Mutating a nanobody against a bacterial L-dopachrome isomerase

Target, L-dopachrome isomerase: MPMIRLQCPQEIPADVLAELSSLVAETIGKPEKYVMVVAEKADLMMSGIAGSAVYAEVKSLGGLNRVVNHELTMKICILLNDHLGIPADRIYVTFQSLVPDHWGWNGSTFG

Starting nanobody, numbered sequentially along the chain: QVQLVESGGGLVQAGGSLRLSCGASGTIARIYAQGWYRQASGKQRELVASIDIFGTTFYADSVKGRFTISRDNAKNTVYLQMNSLKPEDTAVYYCKASLLNRRRFAGYWGQGTQVTVSS

Here is the predicted structure of the unmutated complex.
Amino acid sequence: MPMIRLQCPQEIPADVLAELSSLVAETIGKPEKYVMVVAEKADLMMSGIAGSAVYAEVKSLGGLNRVVNHELTMKICILLNDHLGIPADRIYVTFQSLVPDHWGWNGSTFG
Amino acid sequence: QVQLVESGGGLVQAGGSLRLSCGASGTIARIYAQGWYRQASGKQRELVASIDIFGTTFYADSVKGRFTISRDNAKNTVYLQMNSLKPEDTAVYYCKASLLNRRRFAGYWGQGTQVTVSS
């Protein structure tokens, strides 16, 4: 069960969200039907400078490690830079592995 | 299409060095990362090192401090300097180019070059 949440001062187009869903599934190695993508418009300040930036959170039940997290960061930065012009040095990505007891779906946890 | 040609493999004694080269040709404008993977007999292919268009390098833990990846943009060539080689570094080494082409991520592989490290 992977998810990615993005906060960005500009709207992220639906086709970019679809590509984020696919790249998260492929890179983590999980079926895309388990992926959720969340996009939120937010004012961001990074290094004391407002404007073009993204904060992204990736959470998953397994499949996150040093190699995967590097690949996710690289692909997310490339995609957002190519489609939205956001500089890669203004993109933060954080990662959190969750245990089954800490992830609920359909009225229960996976624990 | 991107075509990748590896060279520089061979037989070397433990503690020795080799330098692998990977030349890229074809439609290379959309390459965002290049890297080296290796596959030992009976094992899965694993990432060894990569370099992206931002200049950021990444190394597998098993080679960190011994291997160095670099890129010559003028020659469209990526190098892997392999120092302090160990028998466990024996594998076929593959060059990979990663592209974002018309909103799709794709990877292209070279044919591979054998590296053999004798004890």

Every structure and outcome here is a computed prediction, and nothing has been measured in the laboratory.

1. The first variant carries Phe54→Tyr in CDR2 and is less likely to bind, by the model. Phe54 packs against the target's Ile78 and Ala88, whereas the tyrosine variant finds no reliable pose. The added hydroxyl may fit poorly against this nonpolar patch. The starting design remains the template.

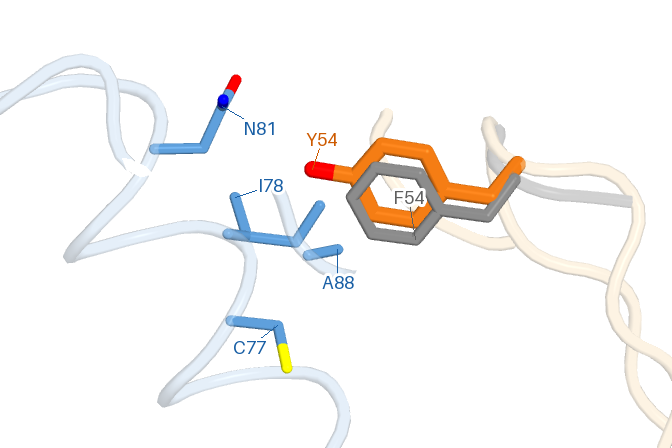
Phe54→Tyr beside target Cys77, Ile78, Asn81 and Ala88, with the old side chain gray, the new one orange and target residues blue. These views use one predicted model apiece and draw its polar contacts as dashes; a bond that most other predictions lack is treated as absent in the text.

2. With Arg30→Tyr and Ala33→Leu in CDR1, plus Ile53→Phe and Phe54→Leu in CDR2, the modelled interface deteriorates. In the template, Arg30 forms a salt bridge with target Asp82, while the other three cover target Met74, Ile78 and Ala88. The variant cannot be placed with confidence, and no single mutation can be blamed.

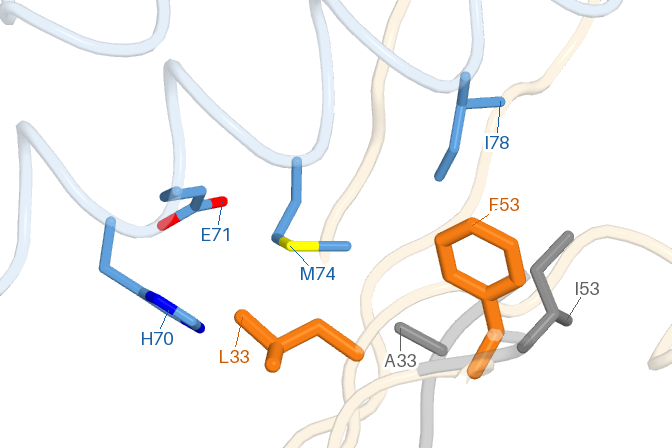
Ala33→Leu and Ile53→Phe with target His70, Glu71, Met74 and Ile78.

3. Leu100→Tyr in CDR3 improves the modelled interface. Tyrosine keeps leucine's packing on target Ile78 and Asp82 and adds hydrogen bonds to target Glu19 and His83, although binder Tyr32 loses touch with Met74. A ring tipped with a hydroxyl seems well suited to this border between nonpolar and polar surface. This variant becomes the template.

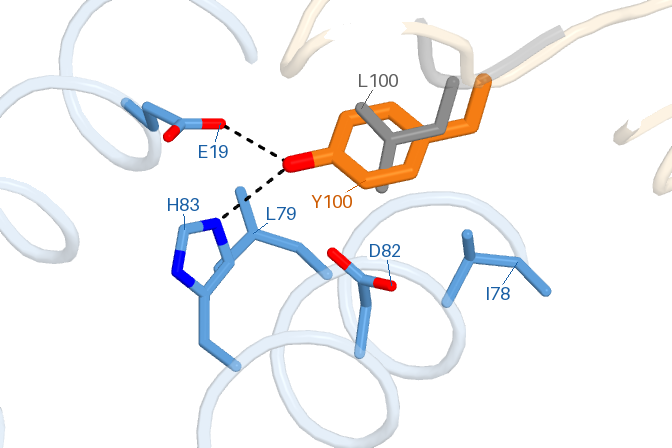
Leu100→Tyr among target Glu19, Ile78, Leu79, Asp82 and His83.

4. Combining Arg30→Lys, Ser50→Ala, Tyr100→Arg and Arg103→Tyr makes binding less likely, by the model. No dependable pose emerges. Ser50 only grazes target His70, but Arg30 pairs with target Asp82, Arg103 rests on Glu19, and Tyr100 both packs and hydrogen-bonds. Losing that tyrosine is a plausible, unproven cause, and the template stands.

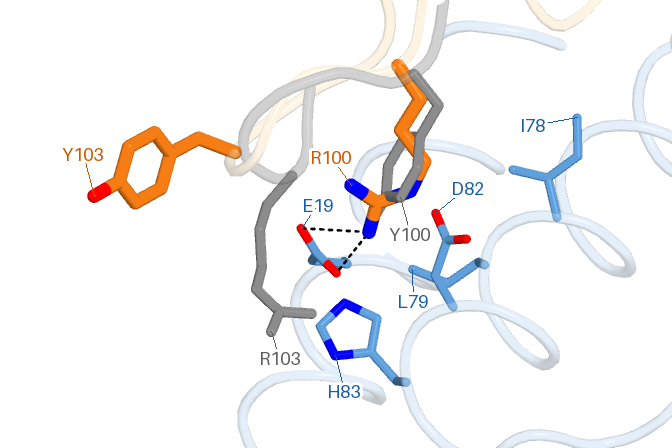
Tyr100→Arg and Arg103→Tyr near target Glu19, Ile78, Asp82 and His83.

5. The model finds Phe54→Val more likely to bind. Valine gives up the ring's packing on target Ile78 and Ala88 and makes no lasting contact itself. Elsewhere, binder Tyr100 gains a hydrogen bond to Asp82 while losing the one to Glu19, and Phe105 reaches Ile78. Binder Arg30 loses its salt bridge and Ile53 its packing. These mixed changes do not clearly explain the gain, but Val54 is carried forward.

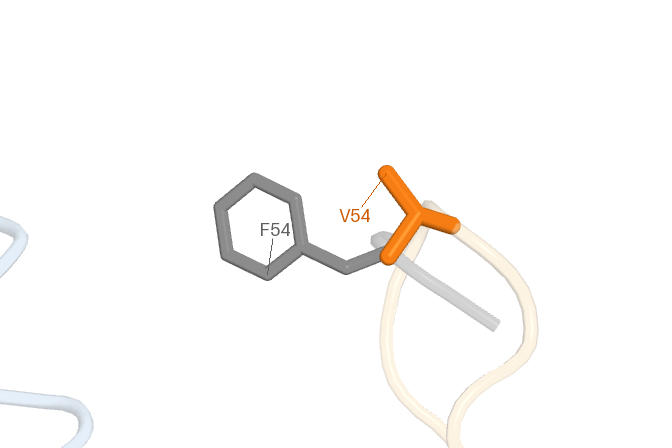
Phe54→Val, with the old binder laid onto the new pose.

6. Tyr32→Trp, Phe58→Trp, Tyr100→Phe and Phe105→Val together cause the modelled interface to deteriorate sharply. All four original rings touch the target: Tyr32 at Met74 and Ile78, Phe58 at Arg66, Val67 and His70, Tyr100 at Ile78 and Asp82, and Phe105 at Leu23, Lys75 and Ile78. Enlarging two and trimming two leaves no trustworthy pose, and the mutations are dropped.

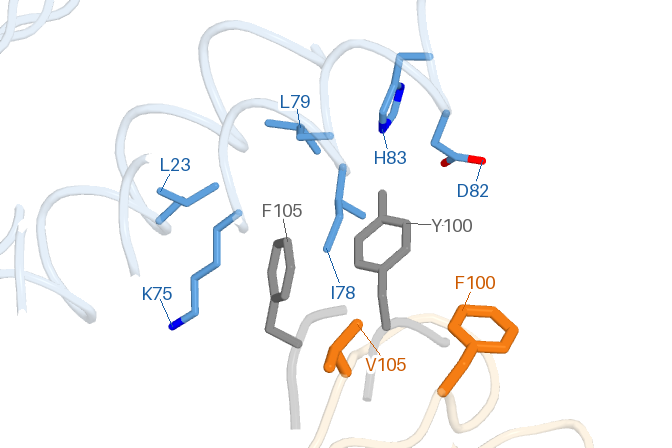
Tyr100→Phe and Phe105→Val laid onto the template's pose, near target Leu23, Lys75, Ile78 and Asp82.

7. On its own, Phe105→Asn in CDR3 is far less likely to bind, by the model. Phenylalanine lies against the target's Leu23, Lys75 and Ile78, and without it the model cannot settle on a pose. A small polar amide presumably cannot replace a broad hydrophobic ring here, so Phe105 stays.

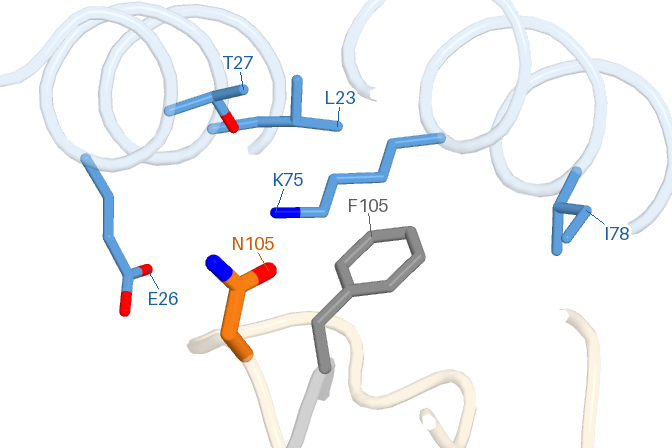
Phe105→Asn near target Leu23, Lys75 and Ile78.

8. Tyr32→Lys, Phe58→Leu and Asn101→Val leave the predicted chance of binding about the same. Lys32 packs on target Met74 and Ile78 as tyrosine did, Leu58 keeps Arg66 and His70 but loses Val67, and position 101 has no steady contact either way. The pose shifts, giving hydrogen bonds from binder Ser98 to Glu71 and from Arg103 to the Asp82 backbone, but bringing binder Lys96 near the like-charged Lys75. Gains and losses may cancel, and the template is unchanged.

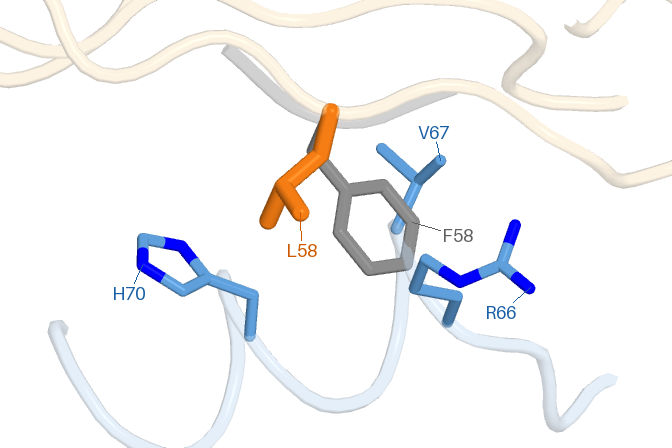
Phe58→Leu beside target Arg66, Val67 and His70, with the old binder laid onto the new pose.

9. The variant with Tyr32→Phe, Phe58→His, Tyr59→Trp and Phe105→Leu is much less likely to bind, by the model. Its placement is uncertain. Three packing rings change, along with Tyr59, whose backbone hydrogen-bonds to target Arg66. Given variant 7, losing Phe105 is a suspect, though it is not isolated here. None is kept.

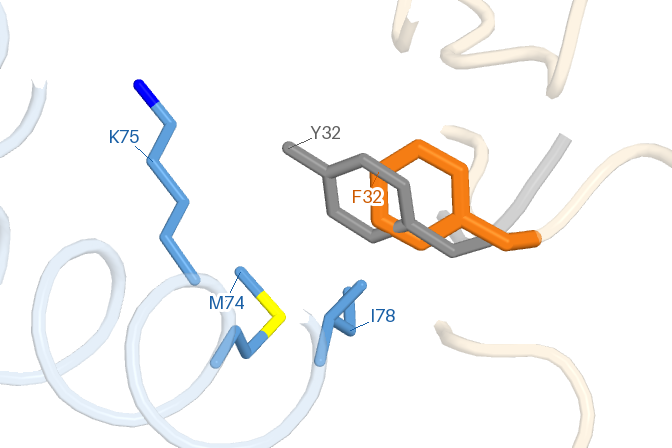
Tyr32→Phe laid onto the template's pose, near target Met74, Lys75 and Ile78.

10. The modelled interface improves with Tyr32→Arg, Ala33→Leu, Phe58→Leu and Gly107→Asp. On the target, Arg32 keeps Ile78 but not Met74, the larger Leu33 packs on Glu71 and Met74, and Leu58 holds Val67 and His70. Where glycine made no steady contact, Asp107 forms a salt bridge with target Lys75, despite the nearby Glu26. Binder Lys96 pairs with Glu71, though close to Lys75, and Ser98 hydrogen-bonds to Lys75. Better charge pairing may contribute, and all four mutations enter the template.

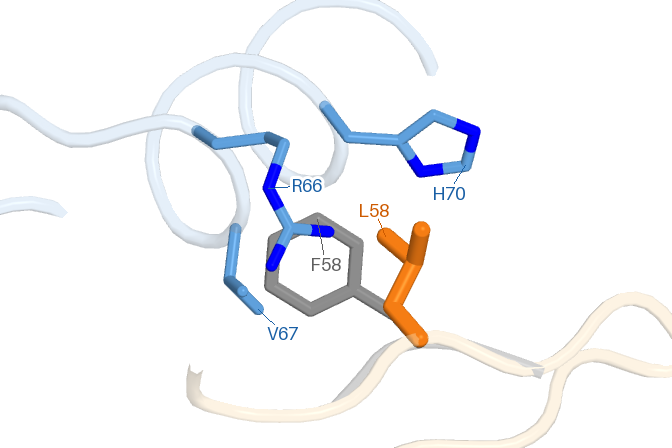
Phe58→Leu with target Arg66, Val67 and His70, the old binder laid onto the new pose.

11. Ser98→Leu in CDR3 lowers the likelihood of binding, by the model. Serine's hydrogen bond to target Lys75 becomes simple packing, while binder Arg103 loses a backbone hydrogen bond to His83 and Arg104 leaves Glu19. Binder Lys96 no longer sits near Lys75, but the bulkier side chain may be displacing the loop. Serine is retained.

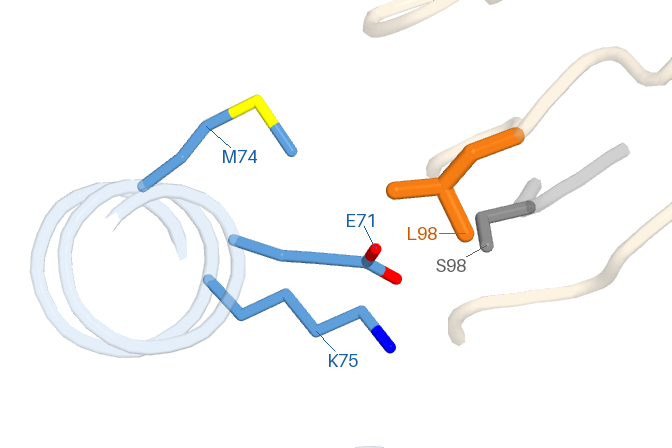
Ser98→Leu beside target Glu71, Met74 and Lys75.

12. When Asp52→Asn and Val54→Phe are made in CDR2, the modelled interface deteriorates. Neutral Asn52 packs on target Met74, which aspartate only brushed, but Phe54, like valine, finds no steady partner. An exposed ring may be a liability, though the contacts say little more. The pair is set aside.

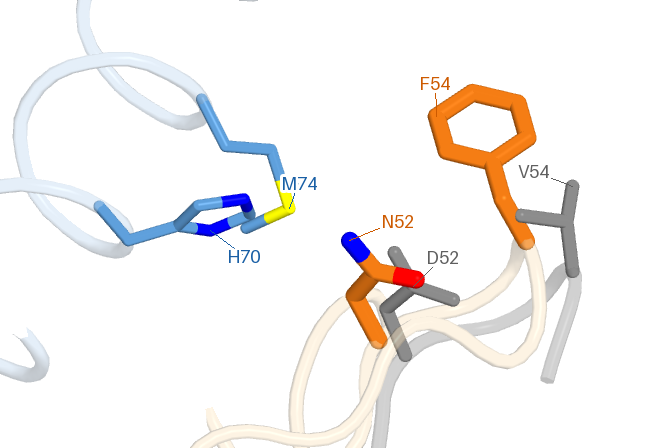
Asp52→Asn and Val54→Phe near target His70 and Met74.

13. Leu33→Gly, Tyr100→Ala and Asp107→Ala make binding far less likely, by the model. They strip away side chains that pack on target Glu71 and Met74, cover Ile78, Leu79 and Asp82, and pair with Lys75, respectively. No convincing pose remains, probably because so much is removed at once, and the template stays.

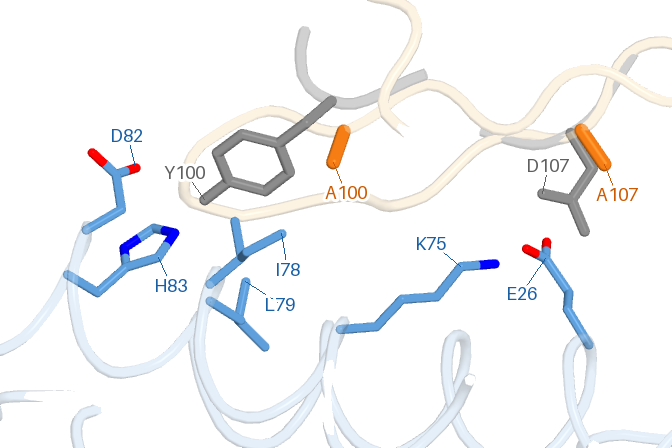
Tyr100→Ala and Asp107→Ala laid onto the template's pose, near target Glu26, Lys75, Ile78 and Asp82.

14. Asp52→Asn and Val54→Phe, now with Thr56→Gly, improve the modelled interface. Asn52 again packs on target Met74, but Phe54 now nestles against Met74, Cys77, Ile78 and Ala88. Binder Ile53 regains Ile78, Leu58 reaches Arg66, and Arg103 forms a salt bridge with Asp15, while the hydrogen bonds of Ser98 to Lys75 and Arg103 to Asp82 go. Gly56 scarcely meets target His70, yet it is the only difference from variant 12, so it probably gives the loop the freedom to seat the ring. All three are adopted.

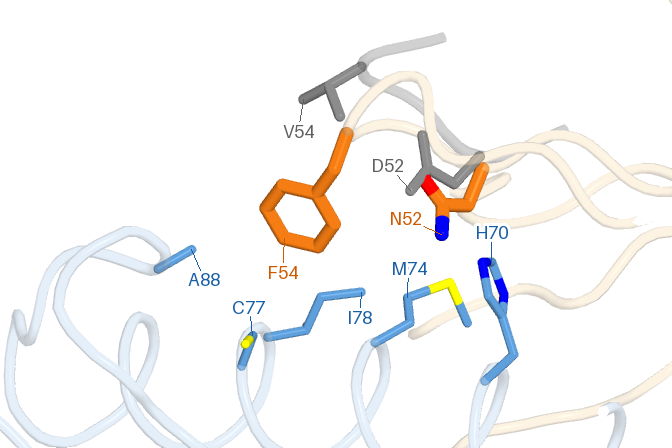
Val54→Phe and Asp52→Asn with target Met74, Cys77, Ile78 and Ala88, the old binder laid onto the new pose.

15. Reverting CDR1 with Arg32→Tyr leaves the nanobody much less likely to bind, by the model. Tyrosine adds target Lys75 to the Ile78 contact that arginine makes. However, binder Ile53 loses Ile78, Phe54 loses Met74, and Lys96 loses its salt bridge with Glu71. In this template, the rigid ring appears to unsettle its neighbours, so Arg32 stays.

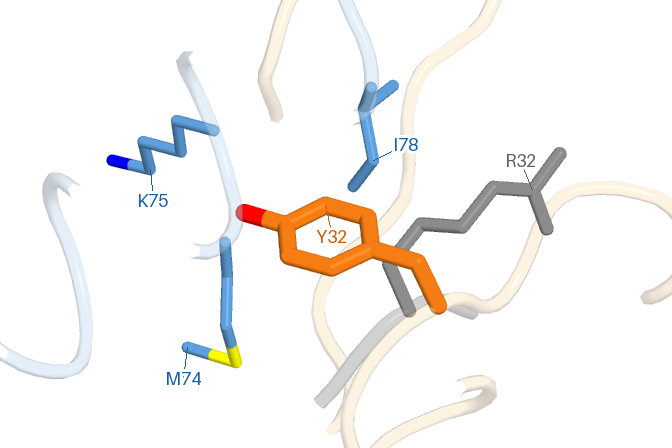
Arg32→Tyr near target Met74, Lys75 and Ile78.

16. With Leu58→Val, Lys96→Ala and Tyr100→Phe, the modelled interface deteriorates severely. The mutations shorten a side chain spanning target Arg66, Val67 and His70, remove the charge paired with Glu71, and delete the hydroxyl bonded to Asp82. The model offers no credible pose, and the three effects cannot be separated. The template is kept.

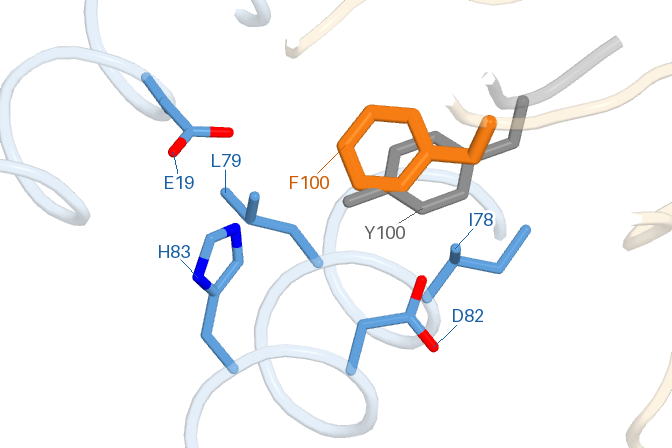
Tyr100→Phe among target Glu19, Ile78, Asp82 and His83.

17. Leu33→Ala with Thr57→Ile is more likely to bind, by the model. Alanine keeps target Met74 but gives up Glu71, and Ile57 skims His70 just as threonine did. Binder Lys96 loses its salt bridge with Glu71, and Asp107 now lies near that same acid. The contacts do not account for the improvement. Both mutations join the template.

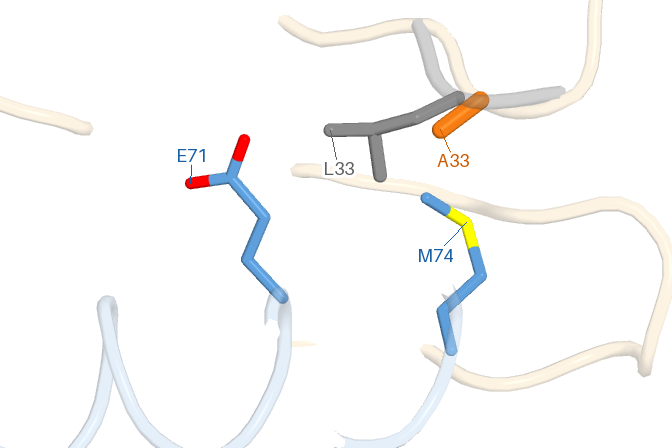
Leu33→Ala beside target Glu71 and Met74.

18. Leu58→Lys and Ser98→Leu reduce the predicted likelihood of binding. Lys58 keeps target His70 but loses Val67 and puts a positive charge beside Arg66. Leu98 packs on Met74 and Lys75, where serine only grazed Glu71. Binder Phe54 and Tyr100 gain contacts, but Ala33, Leu47 and Ile53 lose their packing. Charge repulsion and crowding may both contribute, and neither mutation is kept.

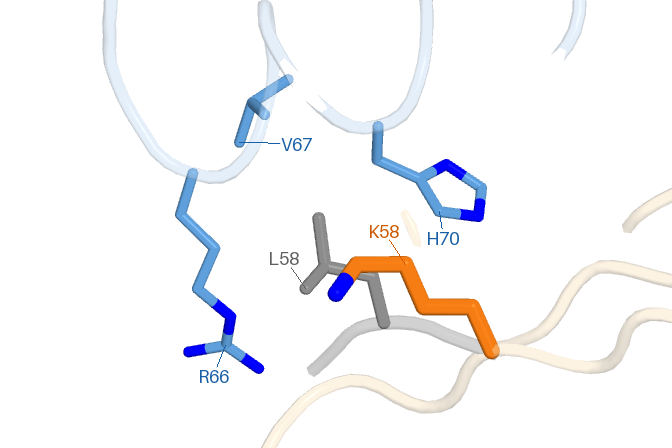
Leu58→Lys near target Arg66, Val67 and His70.

The best design is variant 17, which has a confidently predicted interface and is far more likely to bind than the starting nanobody, by the model. It carries Tyr32→Arg, Asp52→Asn, Thr56→Gly, Thr57→Ile, Phe58→Leu, Leu100→Tyr and Gly107→Asp.

Final nanobody: QVQLVESGGGLVQAGGSLRLSCGASGTIARIRAQGWYRQASGKQRELVASINIFGGILYADSVKGRFTISRDNAKNTVYLQMNSLKPEDTAVYYCKASLYNRRRFADYWGQGTQVTVSS

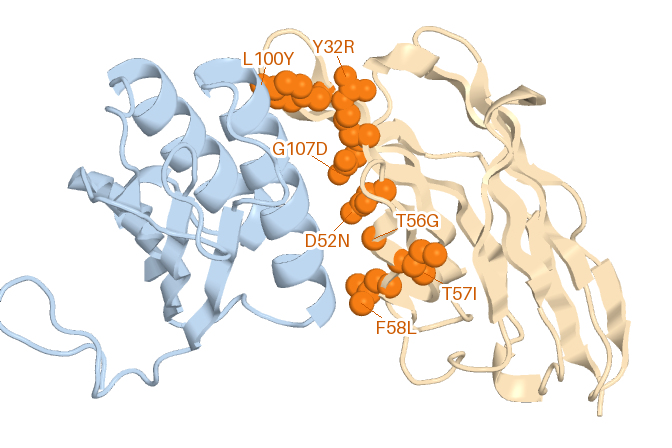
The final complex, with the target pale blue, the binder pale orange and side chains that differ from the start as orange spheres.

The predictions favor a binder that covers the target's helical surface around Met74 and Ile78 with close nonpolar packing. Binder Ala33, Asn52 and Ile53 contribute, as do the flexible Arg32 and a Phe54 that apparently needs Gly56 to seat well in the later templates. In CDR3, they favor a large hydrophobic ring at 105 against target Leu23, Lys75 and Ile78, and a tyrosine at 100 that both packs and hydrogen-bonds to target Asp82.

At the edges, the favored design places binder Leu47 and Leu58 on target Val67, Asp61 and the Tyr59 backbone against target Arg66, and Arg103 against target Asp15 and His83. The predictions argue against a small polar residue at 105, leucine at 98, tyrosine at 54 in the starting loop, a return to tyrosine at 32 in the mature one and, less certainly, a positive charge at 58.